The target is the lipoprotein LpqN from Intrasporangiaceae.

Target sequence: MTAIAEYPSMLLPAAPPFRLEVPEGFIAHAAPHALAMVRRADGSRATTEHVTVTSELVQAGSSAQDLVSGLVAAHPTATVVEASVGGDATARAIVSRSVAGQQVHQSVAVHVMPTRYAGDVTTALTVVGTWPEHDEDAERTIRGVQDSLRVESLGADGAERHQPTSTTDQHH

Starting nanobody, numbered sequentially along its chain: QVQLQESGGGLVQPGGSLRLSCAASGTTSPIWLMGWYRQAPGKERELVASIFSNGVANYAESVEGRFTISRDNVKNTLYLQMNSLKPEDTAMYYCRDLVTNSWGQGTQVTVSS

Computed backbone of the complex, before any changes:
């Protein structure tokens, strides 16, 4: 008896397509446990100045706020210095904590969006920007990369409109 | 639109305890992130502790182990239990909604022998 593993699938999901701007002097690449990492091309400041992107399927109805709160809980000595929300679908908290002996800010942002997979799930896309505390140039650069995130959306009414669902949907 | 009102400040001897409260009105949903700040005479306002609606809390190093932040999501009320108070804890204490950047009027805590 042979089992079949499929990619993409609910067991092995693909992230939604996204874009990030990569500043001069920076590169983007995949990394262990991240779909993308944006960091300096010369390898300097790799632990203290970067952006990472990850994706996961979560239970439908999960809020971006709860997801951010859970990510912050992993760093109990961190202090939260800023927070913002975009309805139920987007949330961000900026924390101050020590990484590799240096005090940094980390901006943890979660975006919740529809997924193509059947079931009671939705996609959470997490973007984390890291920069050294009190480094205004690094802060501006990393915030700029994080804020440049664009995710390809489904059709205007939320209906599936790309090749698998076709444009033959006659009532739009 | 969110209005915040602190209470529970007062005069206390070193080593004593106080419990601050902050009532939030103008919303029916739990506020996602709230915090206590303090401003001592001649100093800038500083974060003391913050807490998410799910109970995850964070503390400034200077108060960890002595202060406990908590909240009641049904009443939309924030608390700060302050134990082992020291003269350097003397300050005006403010409640803040970190999402809307709304502040309360403050409640004075004075620790004096």
């Amino acid at each position: 008896m042979t089992a079949i593993a499929e990619y993409p699938s609910m067991l092995l999901p693909a992230a939604p397509p996204f874009r990030l701007e990569v500043p001069e002097g920076f590169i983007a690449h995949a990394a262990p446990h991240a779909l993308a990492m944006v960091r300096r091309a010369d390898g300097s400041r790799a632990t203290t100045e970067h952006v990472t992107v990850t994706s996961e399927l979560v239970q439908a109805g999960s809020s971006a706020q709860d997801l951010v709160s859970g990510l912050v809980a992993a760093h109990p000595t961190a202090t939260v210095v800023e927070a913002s929300v975009g309805g139920d679908a987007t949330a961000r908290a900026i924390v101050s904590r020590s990484v590799a002996g240096q005090q940094v800010h980390q901006s943890v942002a979660v975006h919740v969006m529809p997924t193509r997979y059947a079931g009671d799930v939705t996609t959470a896309l997490t973007v984390v920007g890291t920069w050294p505390e009190h480094d205004e140039d690094a802060e501006r650069t990393i915030r700029g990369v994080q804020d440049s995130l664009r995710v390809e959306s489904l059709g205007a009414d939320g209906a599936e409109r790309h090749q698998p669902t076709s444009t033959t949907d006659q009532h739009h | 639109q969110v209005q915040l009102q602190e209470s529970g400040g007062g005069l206390v001897q070193p080593g004593g305890s106080l419990r601050l409260s902050c009532a939030a009105s103008g919303t029916t949903s739990p506020i996602w992130l709230m915090g206590w700040y303090r401003q001592a005479p001649g100093k800038e306002r500083e974060l003391v502790a913050s807490i998410f609606s799910n109970g995850v809390a964070n503390y400034a190093e200077s108060v960890e182990g002595r202060f406990t932040i908590s909240r009641d999501n049904v009443k939309n009320t924030l608390y700060l239990q302050m134990n082992s108070l020291k003269p350097e804890d003397t300050a005006m204490y403010y409640c803040r909604d970190l999402v809307t950047n709304s502040w309360g009027q403050g409640t004075q805590v004075t620790v004096s022998s």

All structures and outcomes here are computed, and none has been measured.

The first mutant carries L33Q in CDR1, and computed binding goes down sharply. The binder's Leu33 rests against Val80, on a strand of the target, whereas with Gln33 no reliable complex is predicted. A polar amide is probably a poor partner for valine's hydrocarbon side chain. The starting sequence remains the working design.

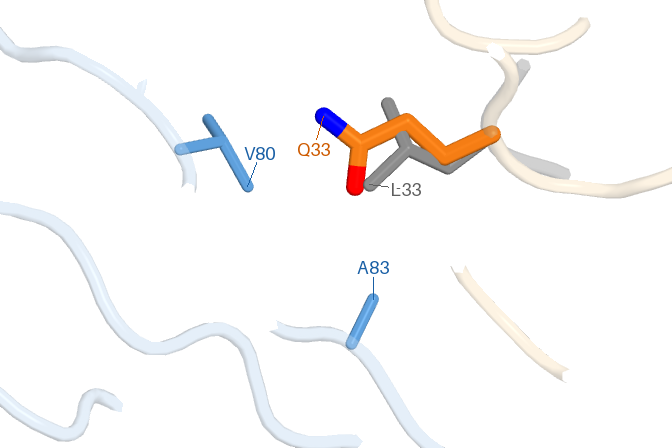
L33Q beside target Val80 and Ala83, with the old side chain in gray, the new one in orange and target residues in blue. In every panel, a dashed line is a polar contact in that particular model; a bond that most other predictions lack is treated as absent in the text.

Combining W32N in CDR1 with S50F in CDR2 also lowers computed binding greatly. Trp32 lies against target Gln65, Val68, Ala83, Val85, Ala91 and Arg92, and hydrogen-bonds to Ser69 and the Gln65 backbone. The binder's Ser50 only grazes target Val80. The mutant cannot be placed with confidence and is discarded. Asparagine may be too small and polar to replace the indole, although added bulk at position 50 could also matter.

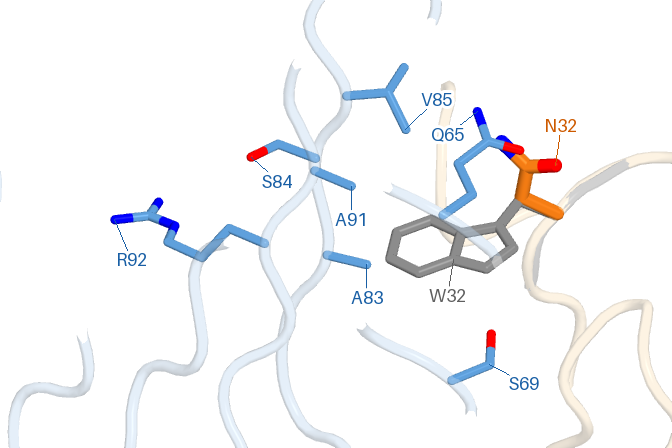
W32N among target Gln65, Ser69, Ala83, Val85, Ala91 and Arg92.

With W32M and the CDR2 substitution F52Y, computed binding falls far below that of the working design. Phe52 contacts Ser69 and Val72 on the target's helix and Val80 on its strand. Tyrosine adds a hydroxyl to this largely nonpolar contact, while methionine replaces the broad Trp32 ring with a flexible chain. Either could explain why no dependable binding mode emerges, and neither is kept.

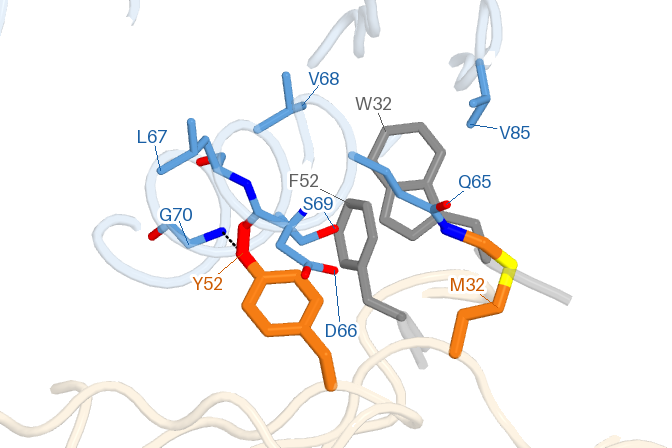
W32M and F52Y with target Gln65, Val68, Ser69 and Val85.

Pairing F52Y with N54Y, also in CDR2, sends computed binding steeply down. Asn54 makes only marginal contact with target Ser69, and the mutant's position on the target is uncertain. The shared substitution in two rejected mutants casts suspicion on Tyr52, but a bulky Tyr54 could be harmful in its own right.

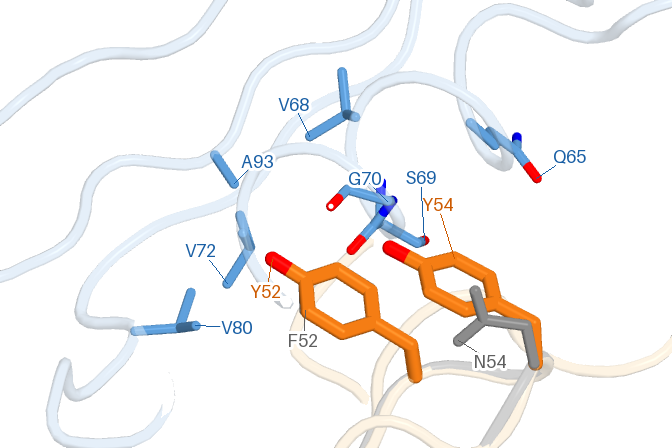
F52Y and N54Y near target Val68, Ser69, Val72 and Val80.

The CDR3 substitution L98F makes computed binding go up. Leu98 only brushes target Val80 and Ala83, while Phe98 settles against Val80 and Val81. The larger ring plausibly reaches nonpolar strand surface that leucine leaves uncovered in this design. The binder's Asn58 also gains a hydrogen bond to the backbone of target Pro76. This mutant becomes the working design.

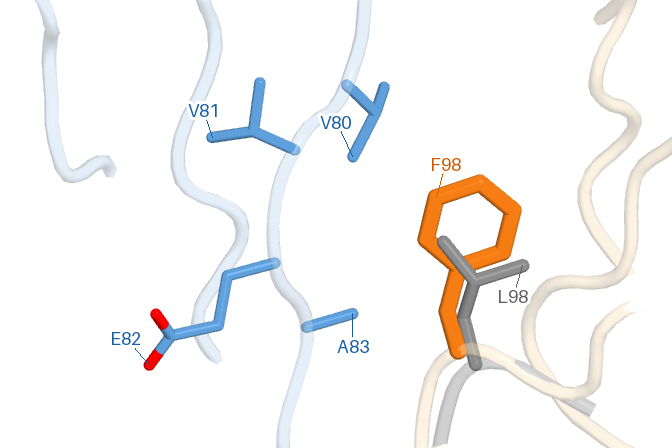
L98F alongside target Val80, Val81, Glu82 and Ala83.

Adding V56W in CDR2 and R96V in CDR3 brings computed binding down. Val56 touches target Ala73, and Trp56 extends that contact along the helix to Ser69 and Gly70. However, the binder's Arg96 hydrogen-bonds to the backbone of target Val81, and Val96 makes no consistent contact. Losing this bond may outweigh the added packing, though the two effects cannot be separated. The working design is unchanged.

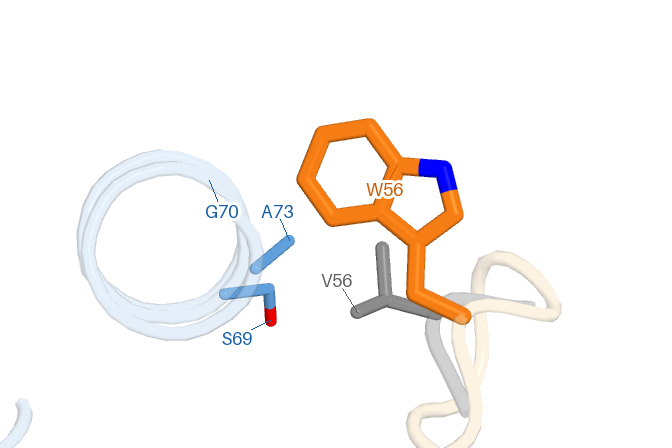
V56W next to target Ser69, Gly70 and Ala73.

When W32F is combined with V56I, computed binding rises. Phe32 keeps contact with target Gln65, Val68, Ala83, Val85 and Ala91, giving up Arg92 and the tryptophan's hydrogen bonds. Ile56 reaches target Ser69 as well as Ala73. Elsewhere, the binder's Leu33 gains contact with target Ala83, its Asn54 forms hydrogen bonds to target Asp66 and Ser69, and its Phe52 loses contact with target Val80. The pair may let the loops settle more favorably, and both substitutions join Phe98 in the working design.

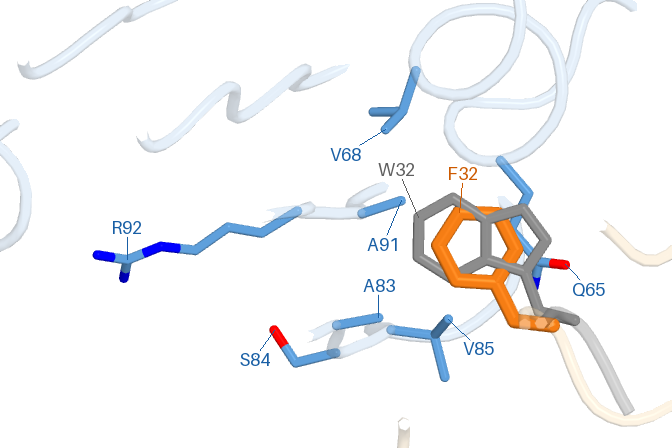
W32F among target Gln65, Val68, Ala83, Val85, Ala91 and Arg92.

The CDR2 pair N54H and N58Y produces a large drop in computed binding. His54 packs against target Asp66 and still hydrogen-bonds to it, but loses the bond to Ser69. Asn58, which by now only skims target His75, Pro76 and Ala78, gives way to a tyrosine that contacts Val72 and bonds to the backbones of Val72 and Ala73. Given these gains, the contacts do not readily explain so large a fall. The pair is set aside.

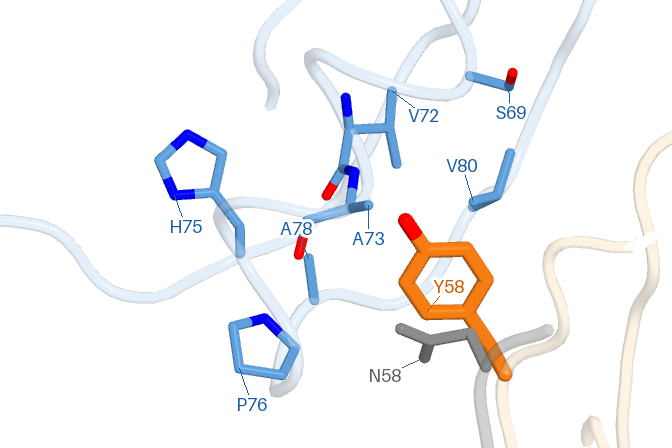
N58Y with target Val72, Ala73, His75, Pro76 and Ala78.

Computed binding goes down markedly with N58D and F98W. Asp58 scarcely reaches target Pro76. Trp98 contacts target Val80 and bonds to its backbone, but no longer covers Val81. Although the binder's Ser53 gains a hydrogen bond to target Gln65, Leu33 loses target Ala83 and Arg96 loses its bond to target Val81. The bigger ring may disturb the fit along the strand, or the new charge may lack a partner. Neither substitution is retained.

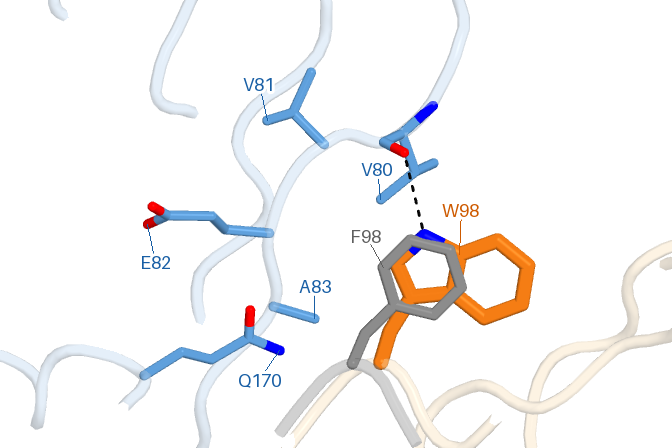
F98W beside target Val80, Val81, Glu82 and Ala83.

On its own, I56M lowers computed binding. Ile56 lies against target Ser69 and Ala73, whereas Met56 touches Ser69 and Gly70. A branched, less flexible side chain may fit this face of the helix better, since methionine has more freedom to lose on binding. Ile56 stays.

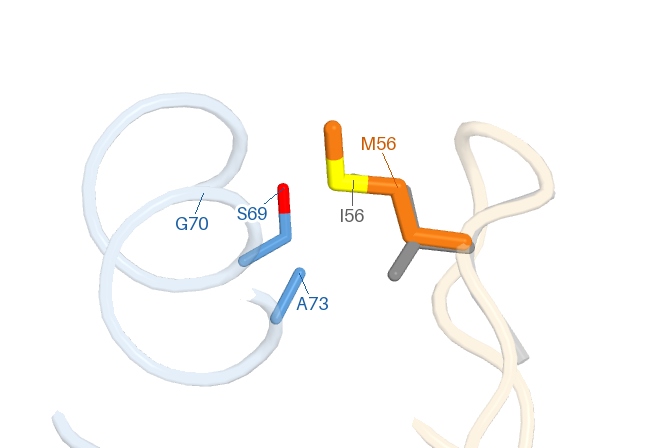
I56M next to target Ser69, Gly70 and Ala73.

In the mutant bearing L33N and F98Y, computed binding falls steeply. Leu33 covers target Val80 and Ala83, and Phe98 covers target Val80 and Val81. Both substitutions add polarity at these nonpolar contacts, and no convincing complex is predicted. The result agrees with L33Q, though Tyr98 may contribute, and the mutant is dropped.

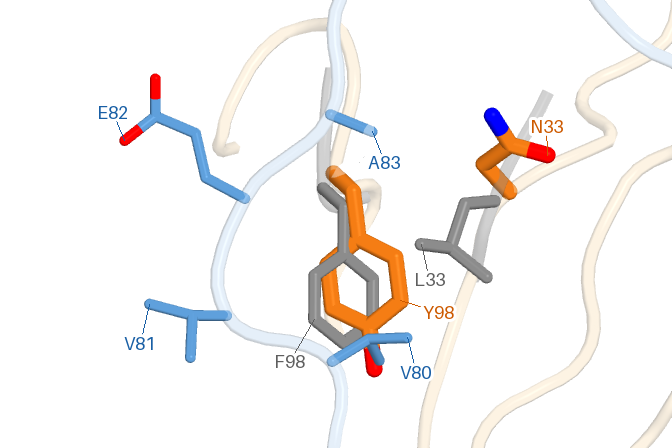
L33N and F98Y with target Val80, Val81, Glu82 and Ala83.

F32R together with F98I takes computed binding far down, and the working design stands. The mutant has no well-defined placement from which to read contacts. Arginine would bring a charge to the patch formed by target Val68, Ala83, Val85 and Ala91, which is probably costly. Isoleucine may also fit target Val80 and Val81 less well than Phe98 does.

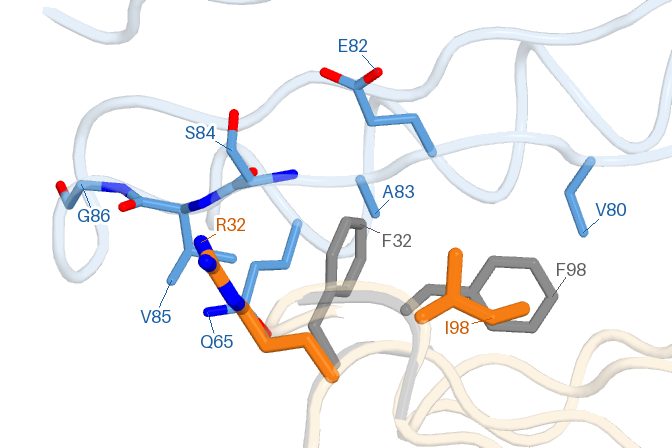
F32R and F98I near target Gln65, Val80, Glu82, Ala83 and Val85.

Introducing S50R and N54R into CDR2 greatly reduces computed binding. Ser50 sits at the fringe of target Val80, and Asn54 bonds to target Asp66 and Ser69. Arginine could in principle pair with the aspartate, but no trustworthy binding mode is found. There may be too little room for long, charged side chains, and both are rejected.

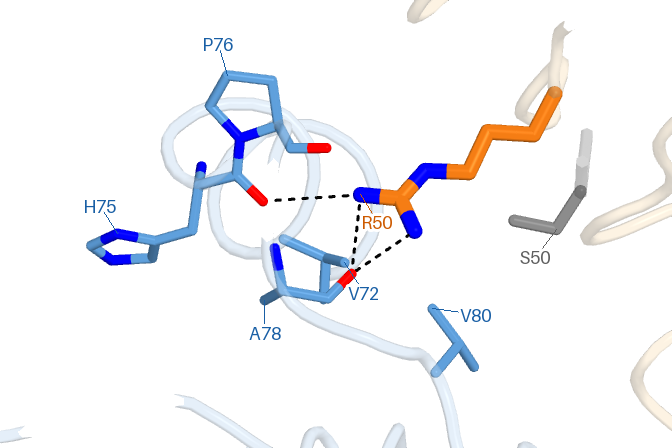
S50R with target Val72, His75, Pro76, Ala78 and Val80.

With F32S alone, computed binding goes down sharply. Phe32 spans from Gln65 and Val68 on the target's helix to Ala83, Val85 and Ala91 on its strands, while the serine mutant cannot be positioned reliably. This single substitution is the clearest evidence that position 32 needs nonpolar bulk. Phe32 is kept.

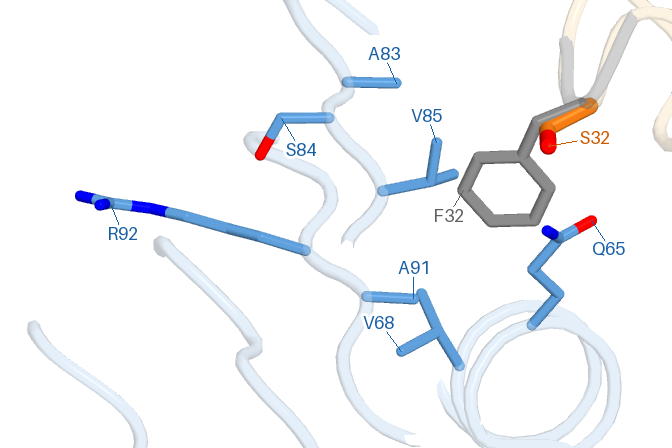
F32S among target Gln65, Val68, Ala83, Val85 and Ala91.

The combination of F52H and R96M causes a heavy loss of computed binding. Phe52 rests on target Ser69 and Val72, and Arg96 bonds to the backbone of target Val81. Histidine is smaller and more polar than phenylalanine, and methionine's side chain cannot donate a hydrogen bond. Either change may be why the predicted complex becomes uncertain, and neither is carried forward.

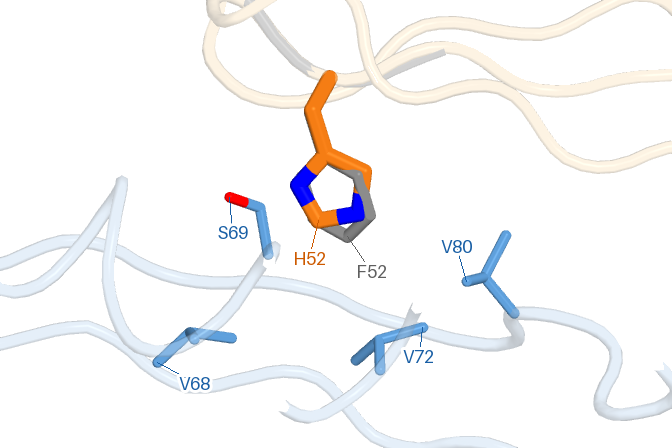
F52H beside target Val68, Ser69, Val72 and Val80.

With N58Q and F98L, which restores the original leucine, computed binding goes up. Where Asn58 hardly reaches the target, the longer Gln58 hydrogen-bonds to the backbones of target Val72 and His75. Leu98 keeps the ring's contacts with target Val80 and Val81, adds Glu82, and forms a backbone-to-backbone hydrogen bond with Ala83. The binder's Ile56 loses contact with target Ala73. Leucine engages the strand more fully than it does in the starting design, which suggests that its fit depends on the surrounding substitutions. Both changes are kept, though neither can be credited alone.

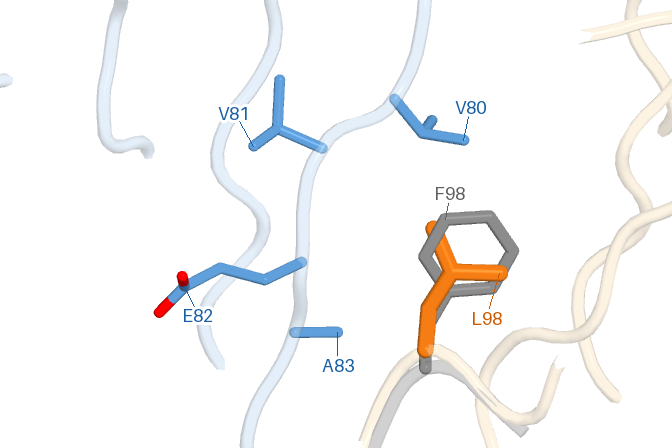
F98L alongside target Val80, Val81, Glu82 and Ala83.

This mutant is the best design overall. It differs from the start by W32F, V56I and N58Q, its computed binding is far better, and its interface is predicted with confidence.

Final sequence: QVQLQESGGGLVQPGGSLRLSCAASGTTSPIFLMGWYRQAPGKERELVASIFSNGIAQYAESVEGRFTISRDNVKNTLYLQMNSLKPEDTAMYYCRDLVTNSWGQGTQVTVSS

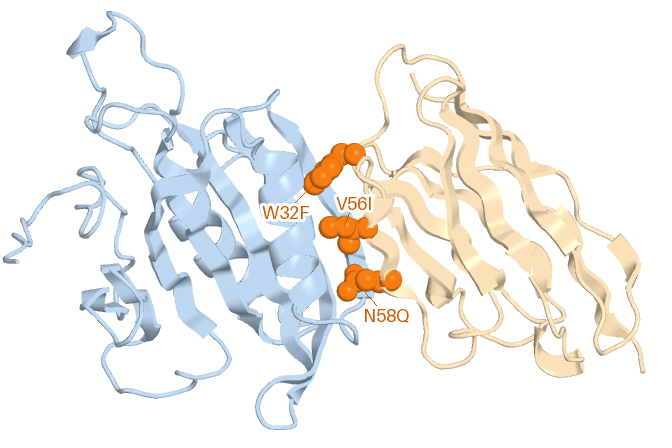
The whole final complex, with the target in pale blue, the binder in pale orange and the side chains that differ from the start as orange spheres.

The predictions favor a binder that covers the nonpolar surface running from the target's helix across its strands. Binder position 32 calls for a large hydrophobic ring, with phenylalanine in the best design. Leu33 covers target Val80 and Ala83, while Phe52 and the branched Ile56 lie against the helix. Position 98 suits leucine or phenylalanine, depending on context. Framework Leu47 and CDR3 Val99 add contacts with target Thr79 and Ala83, respectively, but are untested.

Around this core, the favored binder side chains are hydrogen-bond donors of suitable reach: Ser53 to target Gln65, Asn54 to target Asp66 and Ser69, Gln58 to the target backbone at Val72 and His75, and Arg96 to the target backbone at Val81.

Single substitutions argue against a small polar residue at binder position 32, a polar one at 33 and methionine at 56. Paired substitutions argue, less certainly, against polar rings at 52, bulky residues at 50 and 54, and removal of Arg96. Extra contacts from a larger side chain do not by themselves ensure better predicted binding.